# Side-chain changes in a minibinder against stage III sporulation protein AG

The target was stage III sporulation protein AG from Clostridia, or possibly one domain of it, and the starting design was a 93-residue minibinder.

Target sequence: MVAGLPVTRKNSKTAEDQNAEKTRLESRLEELLSNVEGVGEVEVIIMTGDEGNTENFSISGNNEVTGVLVAAQGAGSAVTVQNIQQAIMALFQIDANKIRIMKMK

Starting design: SSSSEFEILYALITFLLEFLKSLKSGERKKIKFSMIVSVEVDDLEKVRKQLEKAGKLFLKDILLPNGLSIDDFIIEVEVDEENNEVSMTIEKQ

Modelled complex:
Amino acid sequence: MVAGLPVTRKNSKTAEDQNAEKTRLESRLEELLSNVEGVGEVEVIIMTGDEGNTENFSISGNNEVTGVLVAAQGAGSAVTVQNIQQAIMALFQIDANKIRIMKMK
Amino acid sequence: SSSSEFEILYALITFLLEFLKSLKSGERKKIKFSMIVSVEVDDLEKVRKQLEKAGKLFLKDILLPNGLSIDDFIIEVEVDEENNEVSMTIEKQ
Repeated sequence: MVAGLPVTRKNSKTAEDQNAEKTRLESRLEELLSNVEGVGEVEVIIMTGDEGNTENFSISGNNEVTGVLVAAQGAGSAVTVQNIQQAIMALFQIDANKIRIMKMK
Repeated sequence: SSSSEFEILYALITFLLEFLKSLKSGERKKIKFSMIVSVEVDDLEKVRKQLEKAGKLFLKDILLPNGLSIDDFIIEVEVDEENNEVSMTIEKQ
């Protein structure tokens, strides 16, 4: 195992395990973005595949990131908003229409 | 699997955070920072492309505040099929 990398589990996961992984990712992303000049304090919520699946268990990506919400102190600056948006698009490989960025007080 | 994707994203974000911290603290003339990710996926090339794209695009936004250009950096992402590993290296010339 490379130092600092998490161990991957192969067993099925509970909803609590999936939420814990998402929370870890949210916290680390908050830390990364807060270190970018102009951003300030950050809160991140990552939205994943959900109850949008049909009852017939269609092939919706229940692991797939469907949206990212970011609240940042620096989001009063259009440049900072653009930078955060571009970063999220690059990291998650999602379109801008799945990203919402708001100014944090 | 979703688990593998989140672990890869976590590793990438951690790598970029540590690189950014190193860049902001250092007055080094040359910086080289590397990571290796062991992955449980069938398509290591897909992971390589994802890491390369994400790394290049993200660093453009970080580098502007420091008065640096992405052209001052060499970013390499490589596959080691024998070990099921993908490595990413960022080096400032």

All structures and binding effects here are model predictions, and experiments might show otherwise.

The binder lay against the target with two helices. Along the first, Phe6, Leu9, Tyr10, Leu12, Ile13 and Leu16 covered a largely nonpolar patch that included the target's Leu25, Leu29, Leu32, Leu91 and Phe92. Tyr10 and Thr14 hydrogen-bonded to the target's Arg28, Lys21 formed a salt bridge with its Glu31, and Lys24 bonded to the backbone of its Asn35. From the second helix, Leu57 met the target's Ala90, Phe58 its Leu32, Ala87 and Leu91, and Ile62 its Val36.

Each variant was made by changing the baseline, the best binder up to that point, and was compared with it.

1. Changing serine 2 to proline and alanine 54 to asparagine was predicted to be detrimental to binding. Pro2, in the opening loop, only brushed the target's Glu64. In the second helix, Ala54 had lightly touched the target's Ala90, Leu91 and Gln93, whereas Asn54 rested on Gln93 alone. Binder Leu57 lost the target's Ala90, though new contacts formed elsewhere. A larger, polar residue may have fitted poorly at 54, but the two changes could not be separated. The starting design remained the baseline.

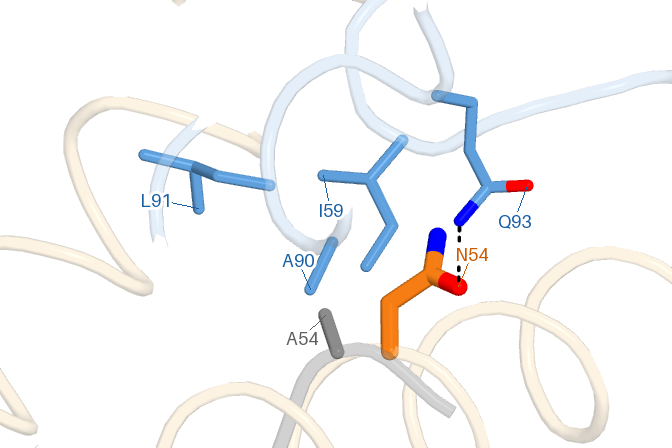
Alanine 54 to asparagine, with the old side chain in gray, the new one in orange, and target Ile59, Ala90, Leu91 and Gln93 in blue. Only one of the repeated predictions is pictured each time, with dashes for its possible hydrogen bonds; the text follows the consensus of the predictions, so the two can differ.

2. As a result of changing leucine 12 to glutamine and leucine 16 to valine, much predicted affinity was lost. These first-helix leucines had lain against the target's Leu91 and Leu32, respectively, and the variant could not be placed reliably on the target. A polar amide and a shorter side chain probably covered those leucines less well, though either change might have been responsible.

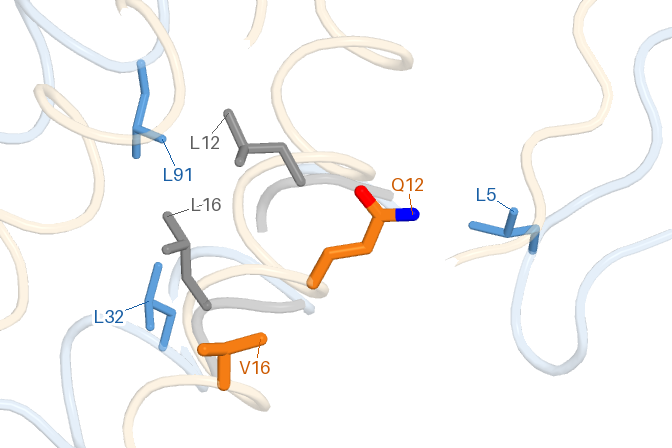
Leucine 12 to glutamine and leucine 16 to valine, overlaid on the baseline pose near target Leu5, Leu32 and Leu91.

3. With isoleucine 62 changed to leucine, the binder was predicted to grip the target better. Ile62, in the second helix, had reached only the target's Val36, while Leu62 also met Asn83 and Ile84. The binder shifted, bringing its Leu9 against the target's Leu91, its Gln50 into a hydrogen bond with that residue's backbone, and its Lys53 against Ala90, from which Leu57 eased away. Leucine branches farther from the backbone than isoleucine, which probably suited this nonpolar site. This variant became the baseline.

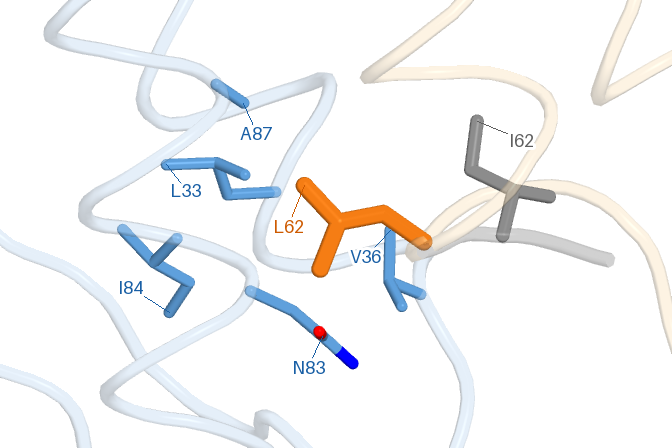
Isoleucine 62 to leucine, with target Leu33, Val36, Asn83, Ile84 and Ala87.

4. The next changes were leucine 9 to methionine and tyrosine 10 to glutamine, and the predicted hold on the target was far looser. Leu9 had nestled among the target's Leu25, Leu91 and Phe92, while Tyr10 had spanned Arg24, Leu25 and Arg28 and hydrogen-bonded to the last. No dependable binding position emerged. Methionine is more flexible than leucine, and glutamine lacks a ring to lay against arginine, so either could have contributed.

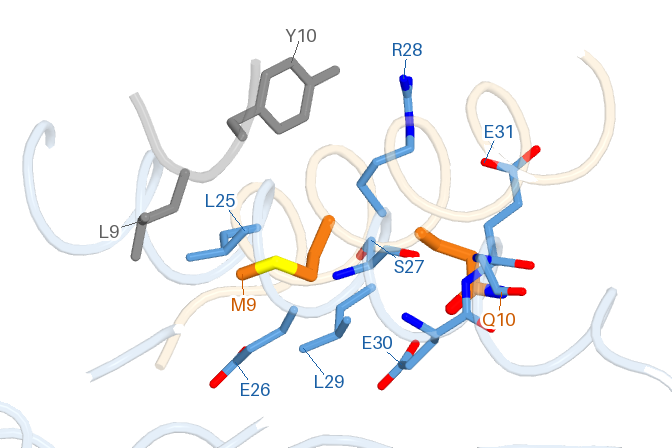
Leucine 9 to methionine and tyrosine 10 to glutamine, overlaid on the baseline pose near target Leu25, Arg28, Leu29 and Leu32.

5. Leucine 12 was changed to phenylalanine and lysine 46 to asparagine, and the computed outcome was a steep decline in binding. Leu12 had by now only grazed the target's Leu91, and Lys46, in the second helix, had made no lasting contact. The variant's placement was uncertain. The ring may have crowded the binder's own packing, but the contacts did not identify a cause.

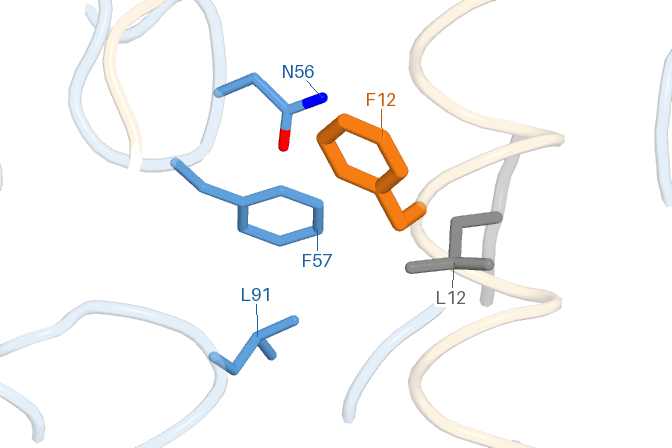
Leucine 12 to phenylalanine, with target Asn56, Phe57 and Leu91.

6. For binding to the target, changing methionine 35 to glutamate was predicted to be highly detrimental. Met35, in the binder's first strand, had not engaged the target, so lost contacts could not explain why no convincing complex formed. If the methionine faced the binder's core, a charge there might have disturbed the fold.

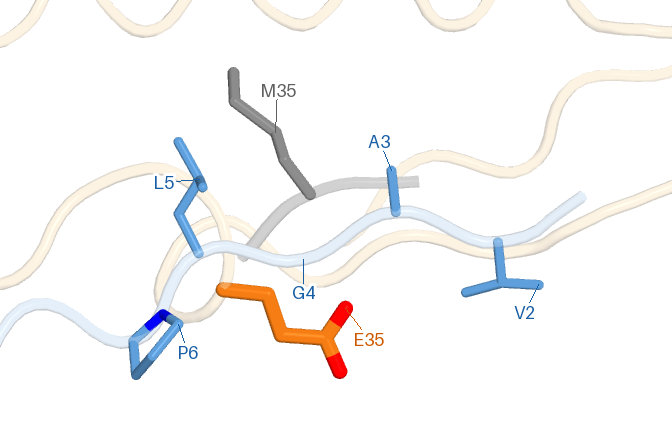
Methionine 35 to glutamate, overlaid on the baseline pose near target residues Val2 to Pro6.

7. As a result of changing isoleucine 13 to valine and leucine 57 to valine, predicted affinity was gained. Val13 kept the isoleucine's contacts with the target's Arg28, Leu29, Leu32 and Leu91. In the second helix, Leu57 had only skimmed the target's Gln86, Ala87 and Ala90, whereas Val57 settled against them. Smaller nonpolar side chains may have let the helices seat more closely, although neither change was tested alone. Both were carried into the new baseline.

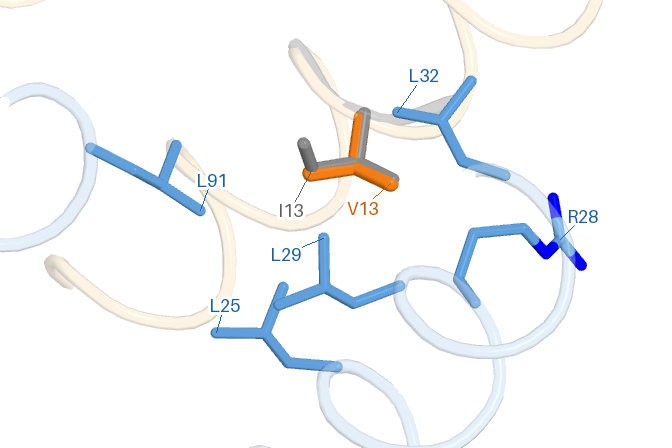
Isoleucine 13 to valine, with target Leu25, Arg28, Leu29, Leu32 and Leu91.

8. With serine 2 changed to proline and leucine 64 to lysine, the modelled binder gripped the target far worse. Neither original loop residue had kept contact with the target, and the contacts offered no explanation for the variant's uncertain placement. Pro2 had also appeared in the weaker first variant, but in both cases it came with another change, leaving its own effect unknown.

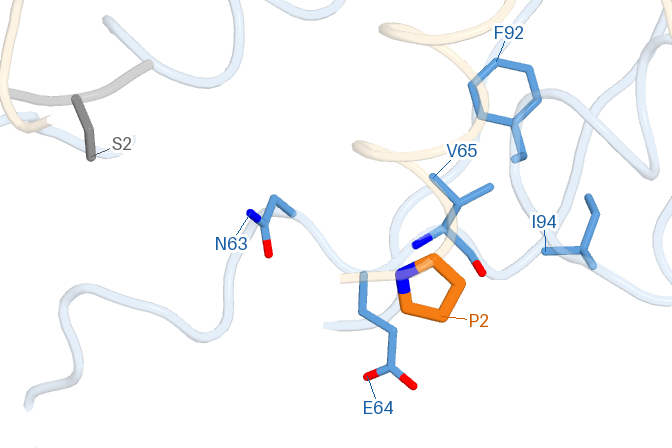
Serine 2 to proline, overlaid on the baseline pose near target Asn63, Glu64, Val65, Phe92 and Ile94.

9. Threonine 14 was changed to asparagine, and the predicted hold was much looser. Thr14 had hydrogen-bonded from the first helix to the target's Arg28, and with Asn14 the binder found no reliable position. Asparagine can also accept hydrogen bonds, but its reach and shape differ, which suggested that polarity alone was not enough here.

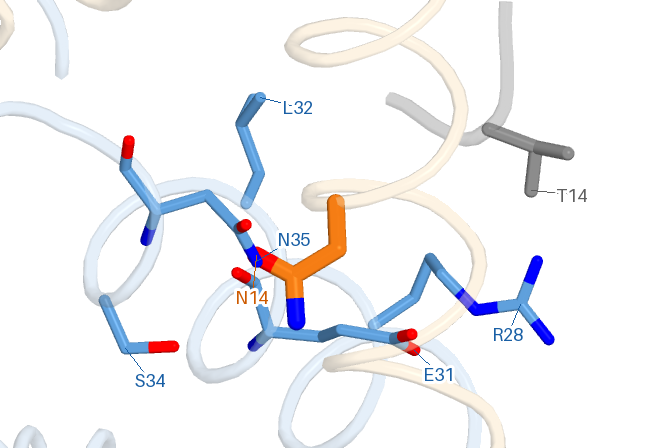
Threonine 14 to asparagine, overlaid on the baseline pose near target Arg28, Glu31, Leu32 and Asn35.

10. Glutamine 50 was changed to glutamate, and the outcome for predicted binding was a large decline. Gln50, in the second helix, had hydrogen-bonded to the backbone of the target's Leu91 and to Gln93, against which it also lay. Glu50 held neither. The binder shifted, losing the salt bridge from its Lys21 and the contacts of its Leu17 and Lys24 with the target's Asn35. Glutamate has nearly the same shape but cannot donate a hydrogen bond to a backbone carbonyl, a likely reason for the loss.

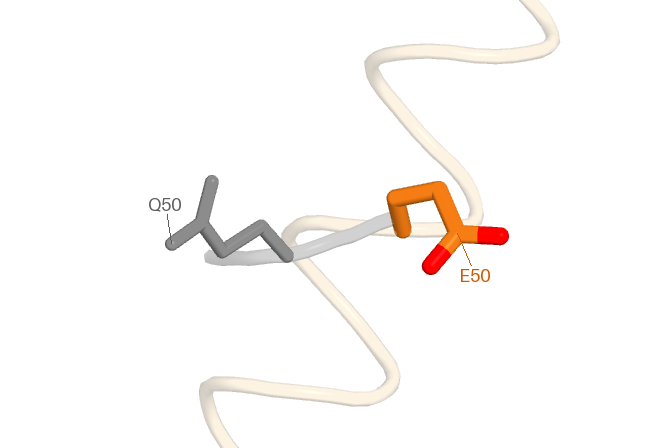
Glutamine 50 to glutamate, with the baseline binder overlaid on the variant's pose and no target residue near enough to draw.

11. Changing valine 13 to glutamate was computed to be strongly detrimental to binding. Val13 had sat amid the target's Arg28, Leu29, Leu32 and Leu91, and the variant had no trustworthy placement. Although the arginine offered an opposite charge, burying a carboxylate among leucines probably cost more than any pairing could repay.

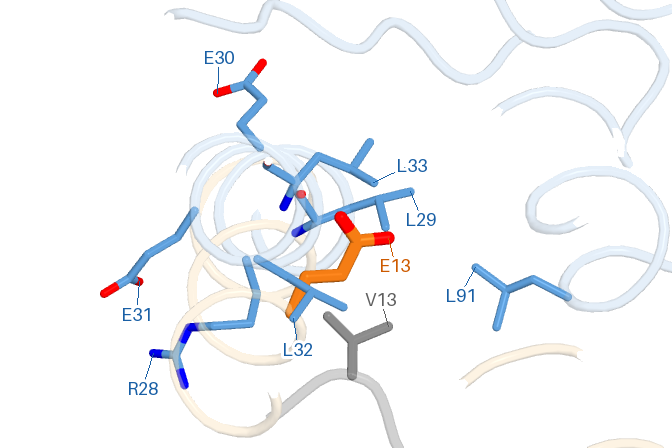
Valine 13 to glutamate, overlaid on the baseline pose near target Arg28, Leu29, Leu32 and Leu91.

12. As a result of changing serine 4 to threonine and glutamate 76 to serine, a great deal of predicted affinity was lost. Ser4, in the opening loop, had faintly touched the target's Lys13 and Glu21, while Glu76, in the second strand, had no persistent partner on the target. The variant's position was left unresolved, and these sparse contacts did not explain why.

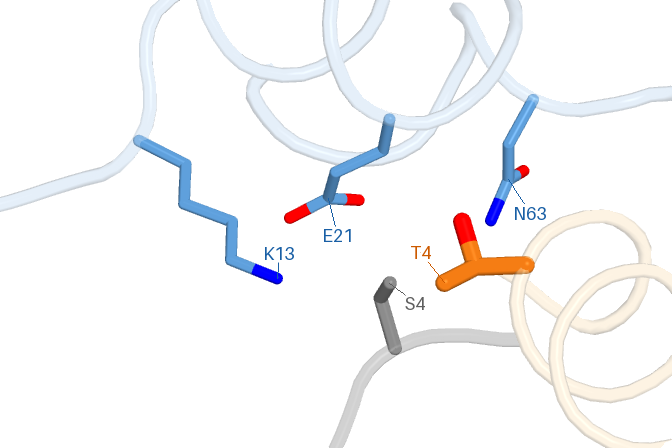
Serine 4 to threonine, overlaid on the baseline pose near target Lys13, Glu21 and Asn63.

13. With valine 13 changed to aspartate, the binder was expected to grip the target much worse. As with glutamate, no credible complex emerged to replace the valine's fit against the target's Arg28 and nearby leucines. Aspartate is close to valine in size, so charge seemed a likelier obstacle than bulk, consistent with both isoleucine and valine having been accommodated.

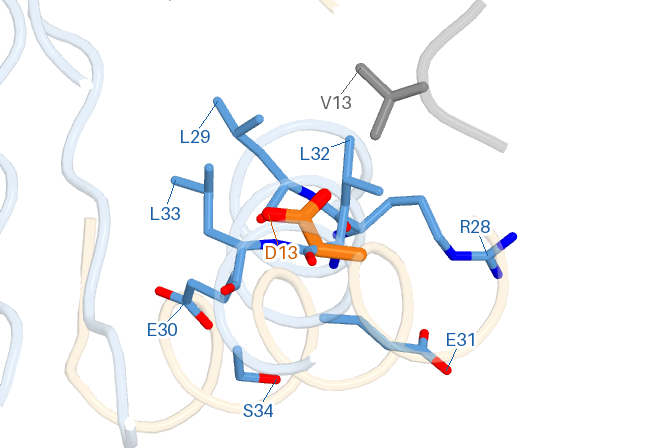
Valine 13 to aspartate, overlaid on the baseline pose near target Arg28, Leu29, Glu31 and Leu32.

14. The changes were tyrosine 10 to proline and lysine 24 to arginine, and the modelled hold was far looser. Tyr10 had covered the target's Arg24, Leu25 and Arg28, and Lys24 had bonded to the backbone of its Asn35. The variant could not be positioned with confidence. Proline removes the aromatic ring and interrupts helical hydrogen bonding, making it the likelier cause, though the arginine was never tested separately.

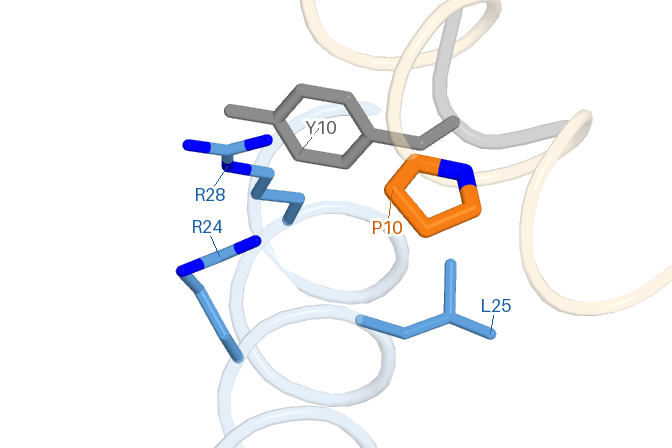
Tyrosine 10 to proline, with target Arg24, Leu25 and Arg28.

15. Leucine 63 was changed to glutamate, and the predicted outcome was a sharp decline in binding. Leu63, in the second helix, had made only glancing contact with the target's Leu32 and Val36, yet the variant had no well-defined placement. A charge may have been unwelcome beside those nonpolar residues, or the leucine may have supported the binder's own fold.

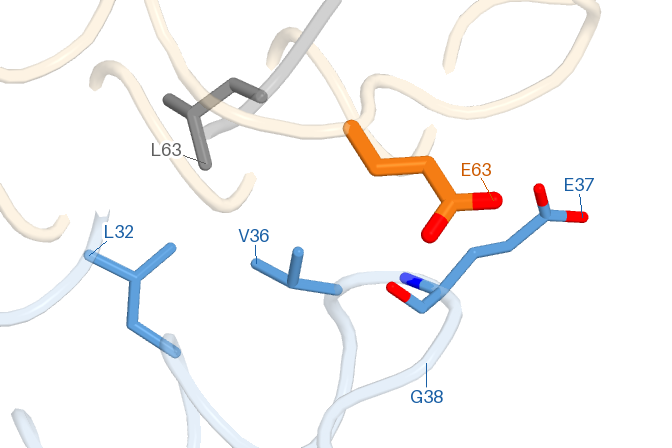
Leucine 63 to glutamate, overlaid on the baseline pose near target Leu32, Val36, Glu37 and Gly38.

16. For binding, changing leucine 9 to valine was predicted to be very detrimental. Leu9 had reached the target's Leu25, Leu91 and Phe92, but Val9 kept no contact. The binder moved, its Phe6 and Glu7 leaving the target's Glu21 and its Leu17 leaving Asn35. Valine was probably too short. The earlier variant with the longer methionine had also fared poorly, albeit with a second change, so leucine's shape may have mattered too.

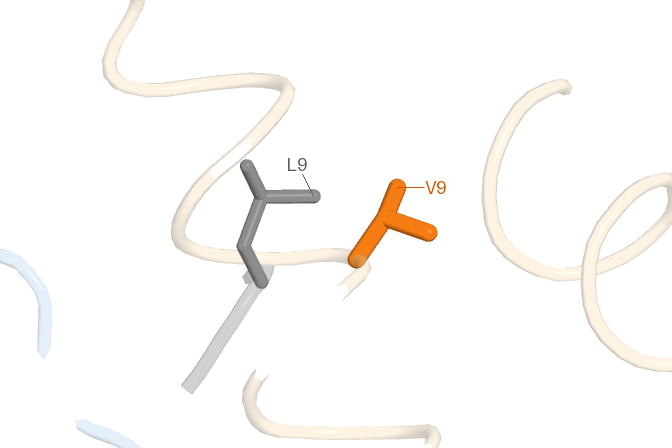
Leucine 9 to valine, with the baseline binder overlaid on the variant's pose and no target residue within drawing range.

17. As a result of changing leucine 12 to valine, computed affinity fell greatly. The leucine's light touch on the target's Leu91 disappeared, and the binder shifted so that its Leu17 and Lys24 left the target's Asn35 and its Gln50 no longer rested on Gln93. So slight a contact hardly explained the loss. Together with the glutamine and phenylalanine variants, this suggested that Leu12 might help set the binder's own packing.

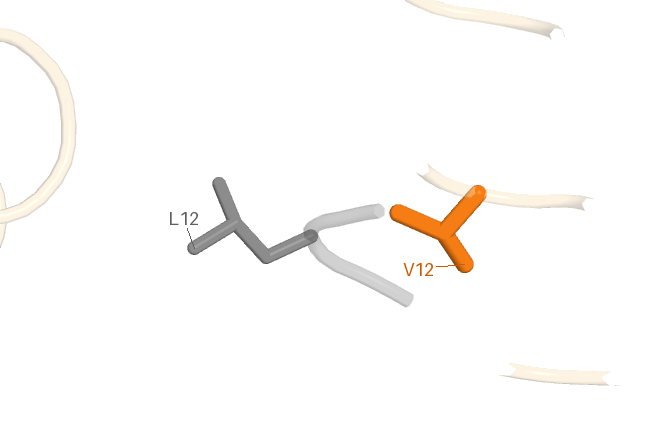
Leucine 12 to valine, with the baseline binder overlaid on the variant's pose and no target residue close enough to show.

The best design overall was variant 7, which carried isoleucine 62 to leucine, isoleucine 13 to valine and leucine 57 to valine. It was predicted to bind far better than the starting design, and its interface was modelled with confidence.

Final design: SSSSEFEILYALVTFLLEFLKSLKSGERKKIKFSMIVSVEVDDLEKVRKQLEKAGKVFLKDLLLPNGLSIDDFIIEVEVDEENNEVSMTIEKQ

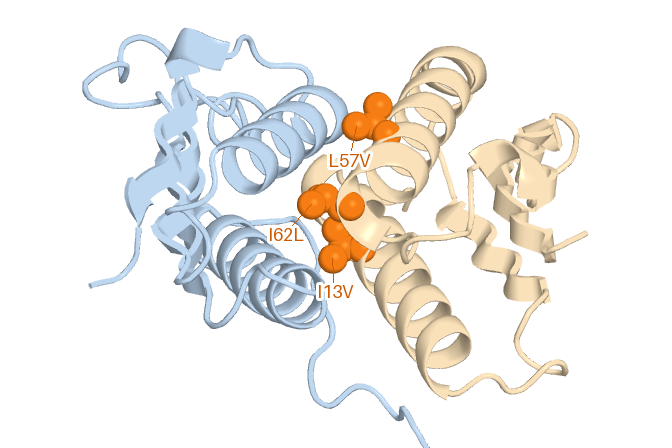
The whole final complex, with the target in pale blue, the binder in pale orange, and side chains that differ from the start as orange spheres.

The predictions favored a closely fitted nonpolar face over the target's Leu25, Leu29, Leu32, Leu91 and Phe92. On the binder, this meant leucine at 9 and a compact nonpolar residue at 13, flanked by Phe6, Leu16 and Phe58. Leucine at 62 suited the target's Val36, Asn83 and Ile84, and valine at 57, adopted together with Val13, fitted its Gln86, Ala87 and Ala90.

Around that face, the predictions favored specific polar partners: Tyr10 and Thr14 for the target's Arg28, and a neutral amide at 50 for its Gln93 and Leu91 backbone. Binder Lys21 and Lys24 completed the rim at the target's Glu31 and Asn35. The models argued against acidic residues at binder positions 13, 35, 50 and 63, asparagine at 14, and shortening Leu9 or Leu12 to valine. They also gave reason not to treat a residue as free to change merely because it made little contact with the target.